# Reading a minibinder interface, mutant by mutant

The target, a molybdopterin synthase sulfur carrier subunit from the Terrabacteria group: MSKNKTMPIIRIPTPLRPYVNGQGEVPVQGKTVAEVMQDLVTQFPSLRPHLYNSEGQLRPFVNLFLGADNVKELQGLETPLNETDTLILIPSIAGG

The starting binder, 85 residues long: NVIEEKDKFVASLSDDEMMVYWIILIILQEKGGEVTLENAEKYLDEVYNRVKRILKMIGKNIPVTKEMVLRYMRSILRFFEAVRQ

In silico complex, binder last:
Amino acid sequence: MSKNKTMPIIRIPTPLRPYVNGQGEVPVQGKTVAEVMQDLVTQFPSLRPHLYNSEGQLRPFVNLFLGADNVKELQGLETPLNETDTLILIPSIAGG
Amino acid sequence: NVIEEKDKFVASLSDDEMMVYWIILIILQEKGGEVTLENAEKYLDEVYNRVKRILKMIGKNIPVTKEMVLRYMRSILRFFEAVRQ
Repeated sequence: MSKNKTMPIIRIPTPLRPYVNGQGEVPVQGKTVAEVMQDLVTQFPSLRPHLYNSEGQLRPFVNLFLGADNVKELQGLETPLNETDTLILIPSIAGG
Repeated sequence: NVIEEKDKFVASLSDDEMMVYWIILIILQEKGGEVTLENAEKYLDEVYNRVKRILKMIGKNIPVTKEMVLRYMRSILRFFEAVRQ
């Protein structure tokens, strides 16, 4: 059997791909949503101000999904992740 | 450099302003390189009207001016040119 991915992945929406060298999916390190998001912006510093405000808070229109679940409906940024998870970054243009 | 200047500019934006910046990112990418730094003003009215329409569709009452839209277009286009070269 082929081995599945060994670290979580963040799926990048098309408008942000220029800030991550054109990648649609970025492998990240971390055990929570907060940790993998910090790893993402450490790897790609130009992405940070698009996602975080000047106070270091995730911008409220940036939504993070695990499967069909918005992480706000789970444990928020403390939501645990494992090596097979894909975190989907979706801007809330629709508010919801 | 251009990338550092873009990062400083976008870091200064409020959450509402960044929503507008993202909308303009989407619009400019849909046009597939048709809009450049040199011709940006030619597209200003079209982009401005689309931004207003999209904000209305998503129920956001964010004030937007043509000056703001042009400034964001140029910030994005400078970045696109810097990374494509």

The site includes the target's helical residues T14 to Y19 and S46 to L51, its loop residues R59 to F61, and a nonpolar patch around P91 and I93. Binder helix 2 lies across this surface, while helix 1 meets target S46 and H50 and helix 4 meets target P18 and Y19.

Nothing here is measured in a lab: structures and outcomes alike are computed. Every replacement is made in the binder, and each mutant is built on and compared with the working design, the best one so far.

## 1. D7→A and F79→Y

What do these replacements do to binding?

Prediction: They impair it greatly. A7 loses the aspartate's hydrogen bond to target S46. Y79 bonds to that serine but leaves target P18. Either change could be responsible.

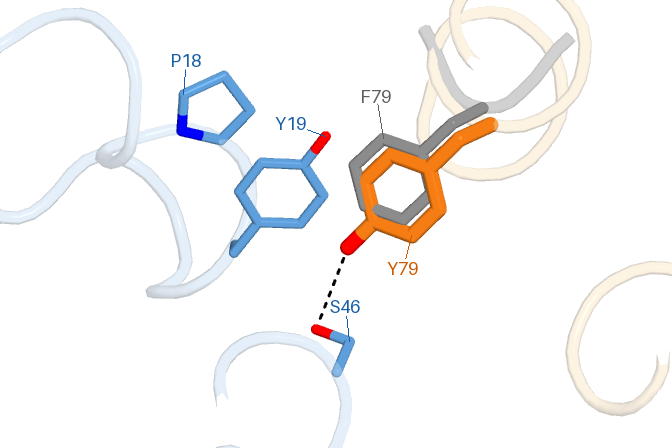
F79→Y beside target P18, Y19 and S46, with the old side chain gray, the new one orange and target residues blue. Each close-up shows one of several predicted models, with close polar atoms joined by dashes; the text goes by what most predictions agree on, which may be fewer bonds.

## 2. F79→W

How does F79→W bind compared with the working design?

Prediction: More weakly. The larger ring keeps target Y19 but trades P18 for S46, and binder K6 and D7 lose their hydrogen bonds to that serine. Phenylalanine may simply fit the proline better.

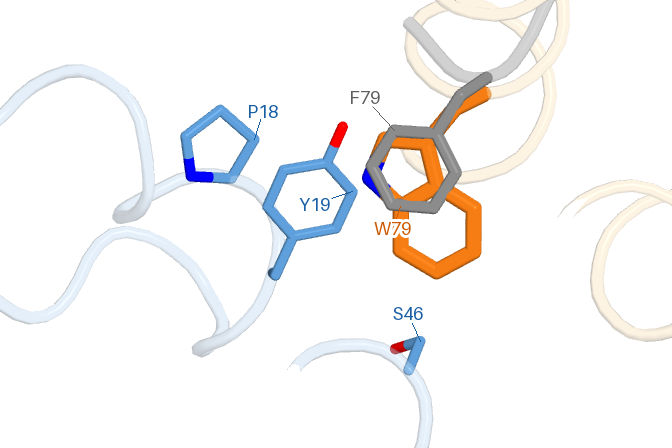
F79→W beside target P18, Y19 and S46.

## 3. M19→H

Is M19→H a gain-of-binding mutant?

Prediction: No, it loses binding. Both side chains rest on target F61, and contacts are added elsewhere, so the contacts do not explain the loss. A polar ring may suit that greasy surface less than flexible methionine does.

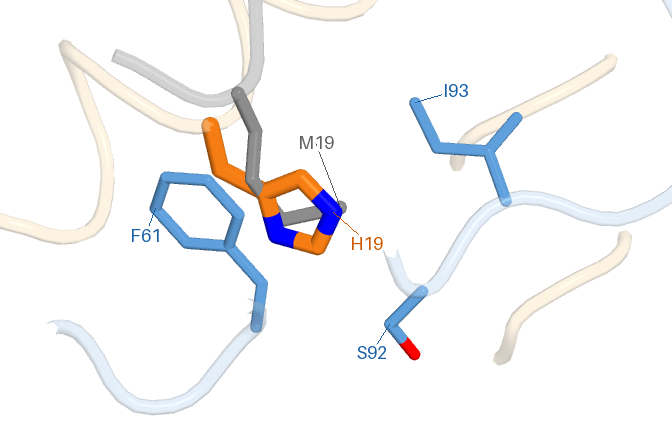
M19→H near target F61, S92 and I93.

## 4. M19→G and Q29→M

With this pair, would the binder hold the target more firmly?

Prediction: No, far less firmly. G19 all but lets go of target F61. M29 lies against target P15 and P18 but lacks glutamine's hydrogen bond to the T14 backbone. Glycine may also loosen helix 2, though neither replacement is tested alone.

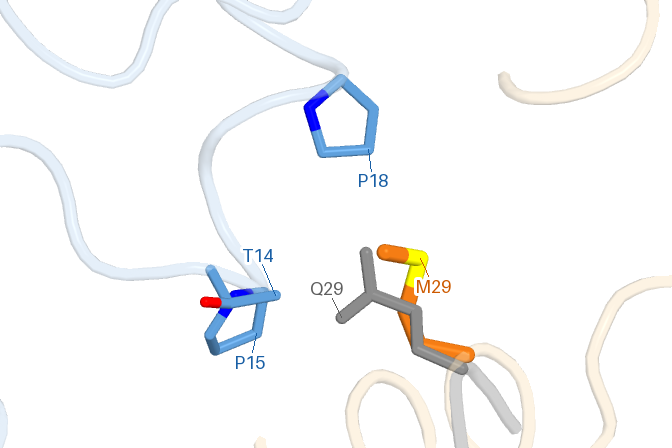
Q29→M beside target T14, P15 and P18.

## 5. W22→V

Is W22→V enhancing, neutral or detrimental for affinity?

Prediction: Strongly detrimental. Tryptophan nestles among target L16, L51, F61 and P91 and hydrogen-bonds to the H50 backbone. With valine, the binder cannot be placed reliably, probably because so small a side chain neither fills the pocket nor supplies the bond.

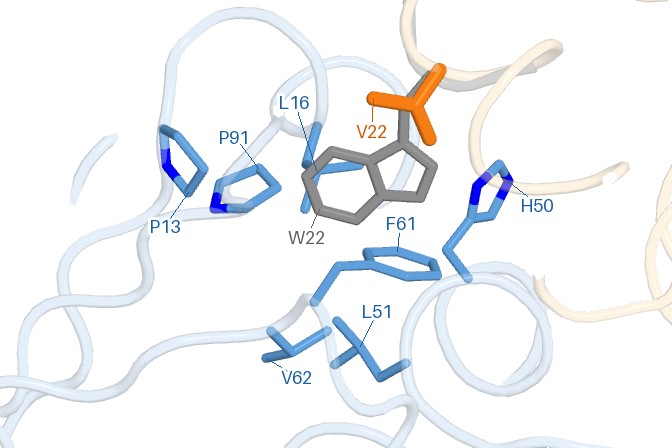
W22→V among target L16, H50, L51, F61 and P91.

## 6. L13→D and M19→Y

Do these replacements raise binding?

Prediction: They don't; they lower it sharply. In the working design, the backbone of loop residue L13 bonds to target R59, and M19 covers target F61. The mutant's binding position is uncertain, so contacts cannot apportion the blame.

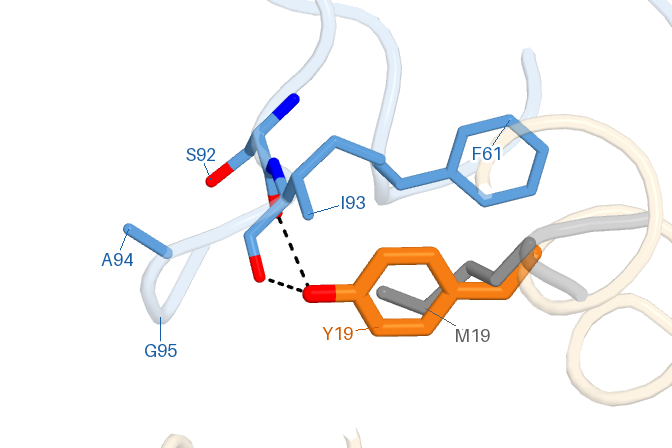
M19→Y near target F61, I93 and A94.

## 7. K6→Y

What does K6→Y do to binding?

Prediction: It impairs binding. Lysine, on helix 1, touches target Y19 and bonds to H50 and the S46 backbone. Tyrosine exchanges that backbone bond for one to target Y19. Why the exchange is unfavorable is unclear from the contacts.

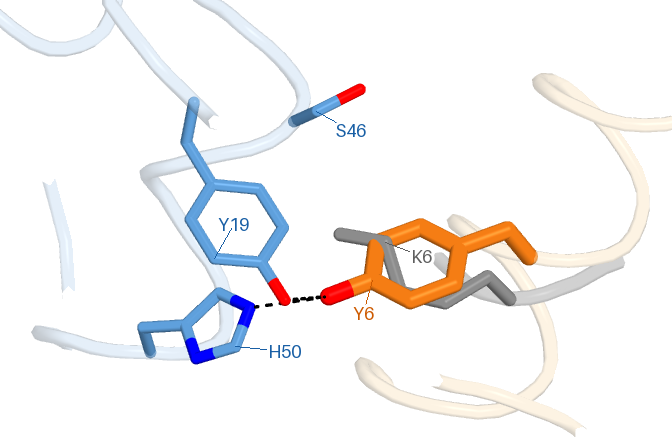
K6→Y beside target Y19, S46 and H50.

## 8. F79→L

How does F79→L compare with the working design?

Prediction: It binds more weakly. Leucine keeps target Y19 but no longer reaches P18, and binder K6 loses its contacts too. Being hydrophobic is apparently not enough at position 79.

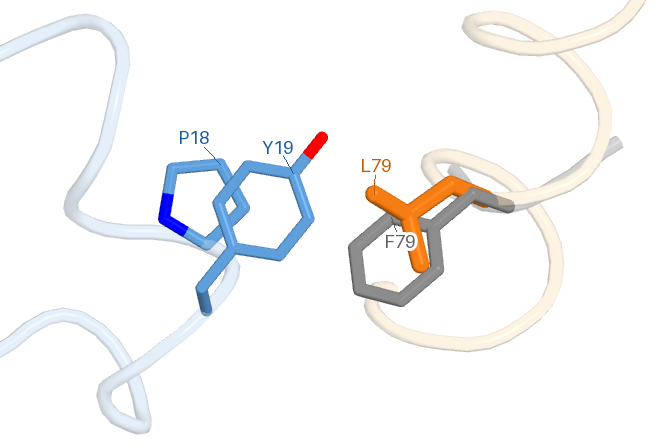
F79→L beside target P18 and Y19.

## 9. Y21→V and Q29→T

Should this pair count as a gain of binding?

Prediction: Yes, it gains binding. V21 only grazes target H50, where tyrosine lay against it. T29 gives up the bond to the target's T14 backbone and sits against both T14 and P15. Binder I23 reaches target I93 and binder F79 reaches target S46, while K6 disengages. Smaller side chains may let helix 2 settle differently, but the credit cannot be divided. Both replacements enter the working design.

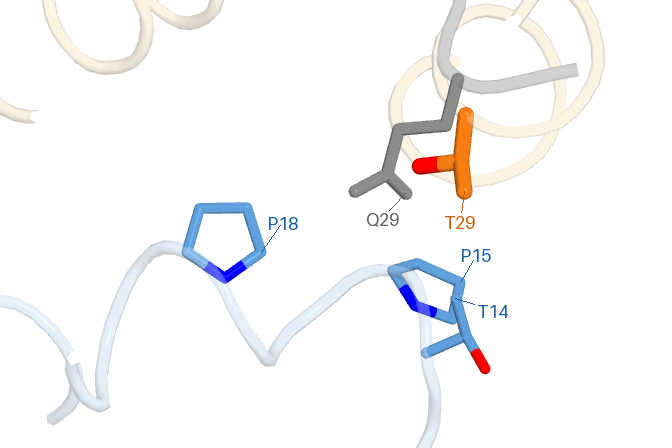
Q29→T beside target T14, P15 and P18.

## 10. D7→T

Would D7→T give a firmer hold?

Prediction: No, a looser one. D7 has no stable target partner in the new working design, whereas threonine touches target P49. The added contact leaves the decline unexplained.

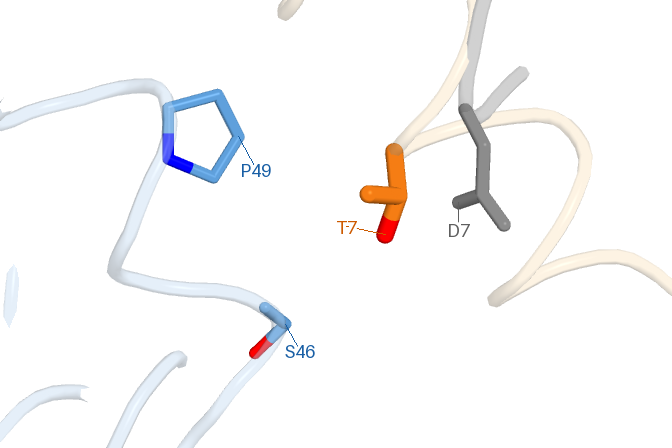
D7→T near target S46 and P49.

## 11. V10→A

How should the effect of V10→A on affinity be classified?

Prediction: Highly detrimental. Both residues touch target P49, so no lost partner accounts for the drop. Valine's branched side chain plausibly fills the space between helix 1 and the proline better than a lone methyl group.

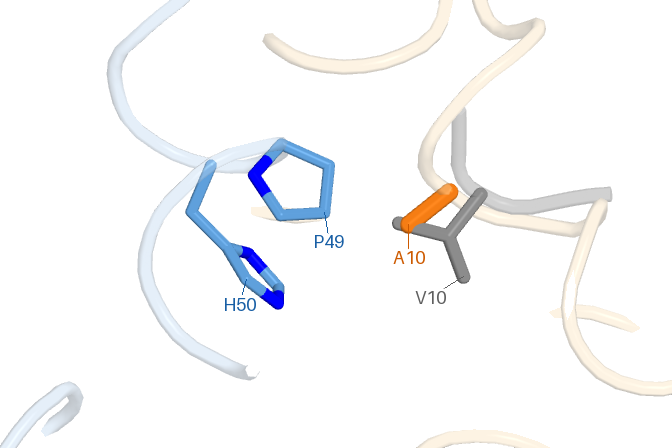
V10→A beside target P49 and H50.

## 12. W22→F and F79→W

Does this exchange of aromatic rings raise binding?

Prediction: It doesn't; binding falls steeply. No dependable complex emerges. F22 lacks the ring NH that bonds to the target's H50 backbone, and F79→W is already unfavorable alone in mutant 2, so both may contribute.

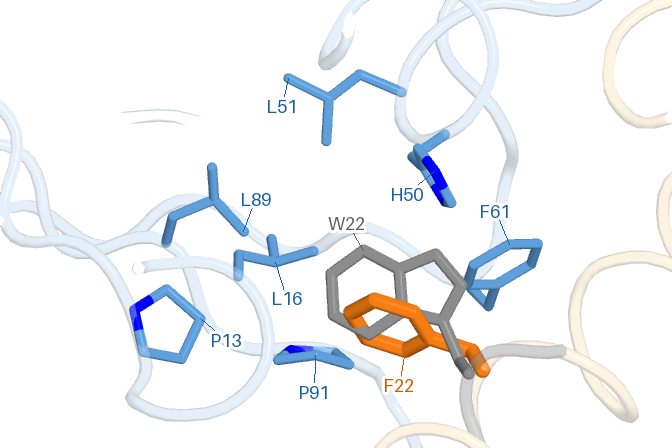
W22→F among target L16, H50, L51, F61 and P91.

## 13. T29→S and F79→Y

What effect does this pair have on binding?

Prediction: It impairs binding. Serine, lacking threonine's methyl group, keeps target P15 but loses T14. Y79 again bonds to target S46 and leaves P18. Either loss of packing could matter.

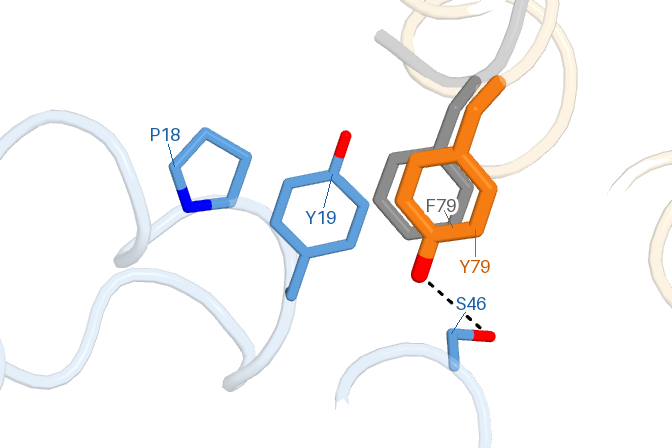
F79→Y beside target P18, Y19 and S46.

## 14. M18→Y and W22→R

How does this mutant bind relative to the working design?

Prediction: Far more weakly. M18 normally fits against target H50, R59 and F61, next to binder W22, but the mutant finds no convincing placement. Tyrosine may crowd that space, and arginine would bring charge into a largely nonpolar pocket.

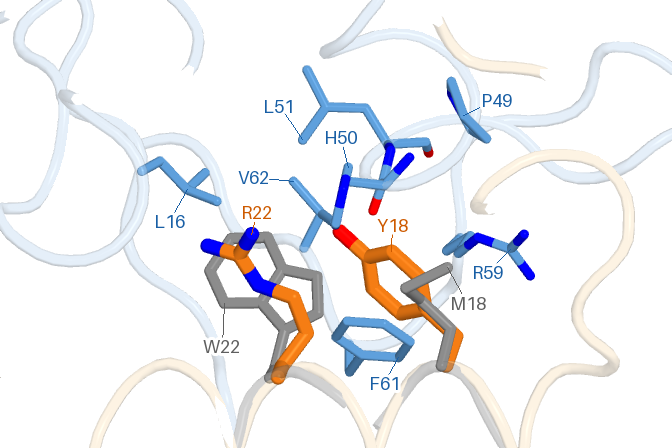
W22→R and M18→Y, overlaid on the working design's pose, near target L16, H50, L51, R59 and F61.

## 15. L13→F and D15→M

Is this a gain-of-binding mutant?

Prediction: No, it loses a great deal of binding. Its position on the target is unresolved. Methionine cannot make D15's salt bridge to target R59, and phenylalanine may disturb the loop whose backbone bonds to the same arginine.

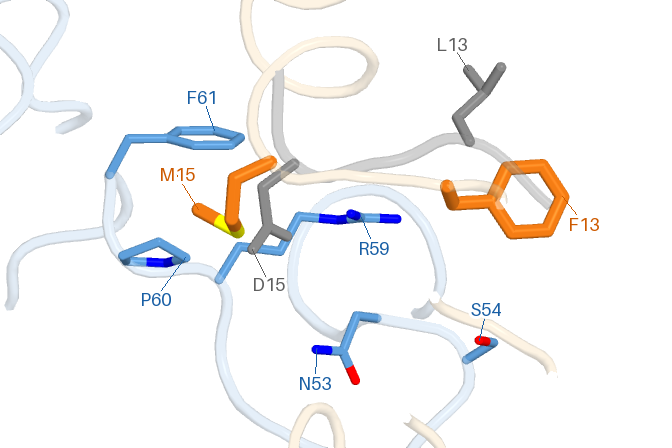
D15→M and L13→F, overlaid on the working design's pose, near target N53, R59 and P60.

## 16. W22→D

Would the binder grip more firmly with W22→D?

Prediction: No, much less firmly. Once more the complex is poorly defined. Aspartate would leave the pocket by target L16, L51 and F61 mostly empty, and burying its charge is probably costly.

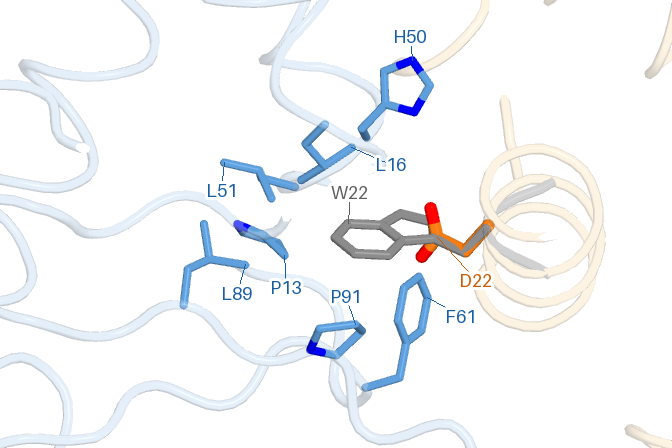
W22→D, overlaid on the working design's pose, among target L16, H50, L51, F61 and P91.

## 17. S14→D and I76→M

Is this pair enhancing, neutral or detrimental?

Prediction: Detrimental. Loop position 14 loses its backbone bond to target R59. On helix 4, I76 only brushes target Y19, whereas methionine leans on H50. Binder W22 also trades target L51 for P13. Any of these shifts might be the cause.

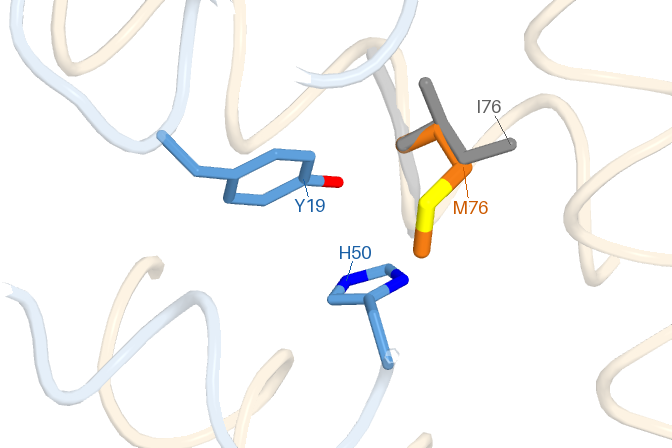
I76→M near target Y19 and H50.

## 18. M18→Q

Does M18→Q raise binding?

Prediction: It doesn't; it lowers it greatly. The binder has no trustworthy placement. Glutamine is about as long as methionine but polar, which suggests that the niche formed by target H50, R59 and F61 needs a nonpolar occupant.

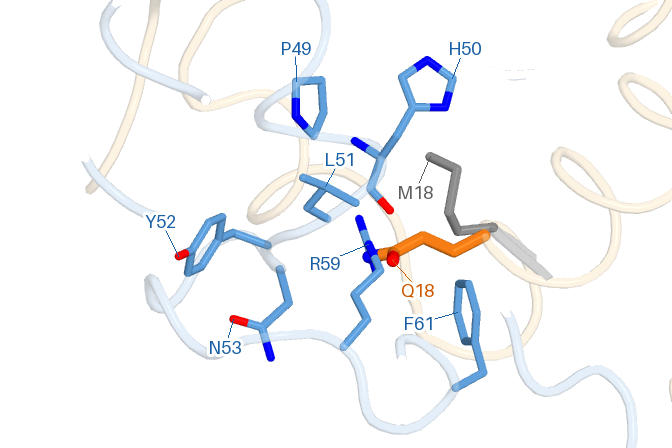
M18→Q, overlaid on the working design's pose, near target H50, R59 and F61.

## 19. K6→H

What does K6→H do to binding?

Prediction: It enhances binding. K6 has no lasting contact in the working design, while histidine rests on target Y19 and hydrogen-bonds to it. Binder D7 regains its bond to target S46, and binder W22 reaches target V62 but loses its bond to the H50 backbone. Tyrosine also bonds to target Y19 in mutant 7, so histidine's smaller ring or the intervening replacements may make the difference. H6 is kept.

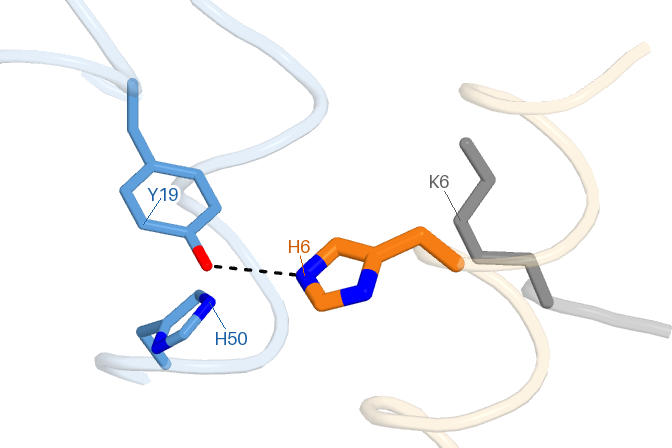
K6→H beside target Y19 and H50.

## What this target wants from a binder

The best design carries K6→H, Y21→V and Q29→T. Its interface is modelled with confidence, and its predicted binding is far better than that of the starting binder.

Its sequence: NVIEEHDKFVASLSDDEMMVVWIILIILTEKGGEVTLENAEKYLDEVYNRVKRILKMIGKNIPVTKEMVLRYMRSILRFFEAVRQ

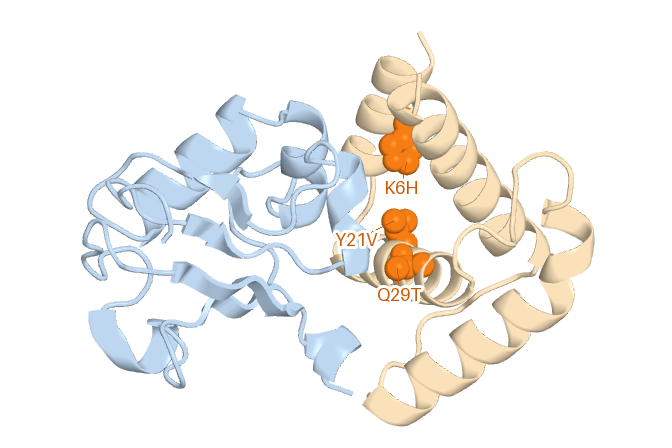
The final complex, with the target pale blue, the binder pale orange and side chains that differ from the start as orange spheres.

At the center, the predictions favor well-fitted nonpolar side chains: W22 in the pocket lined by target L16, L51, F61 and P91, M18 against target H50, R59 and F61, and V10 on target P49. Single replacements at each carry a large predicted cost. Methionine is also preferred to histidine at position 19, over target F61.

At the rim, they favor phenylalanine at 79, the only residue tried there that touches both target P18 and Y19, and histidine at 6 for target Y19. Compact V21 and T29 are favored as a pair. They also support keeping aspartate at 7, near target S46, and, on the weaker evidence of paired replacements, D15 and the preceding loop facing target R59.

The predictions argue against shrinking the central side chains, making them polar or charged, and assuming that an added contact or hydrogen bond means a better design.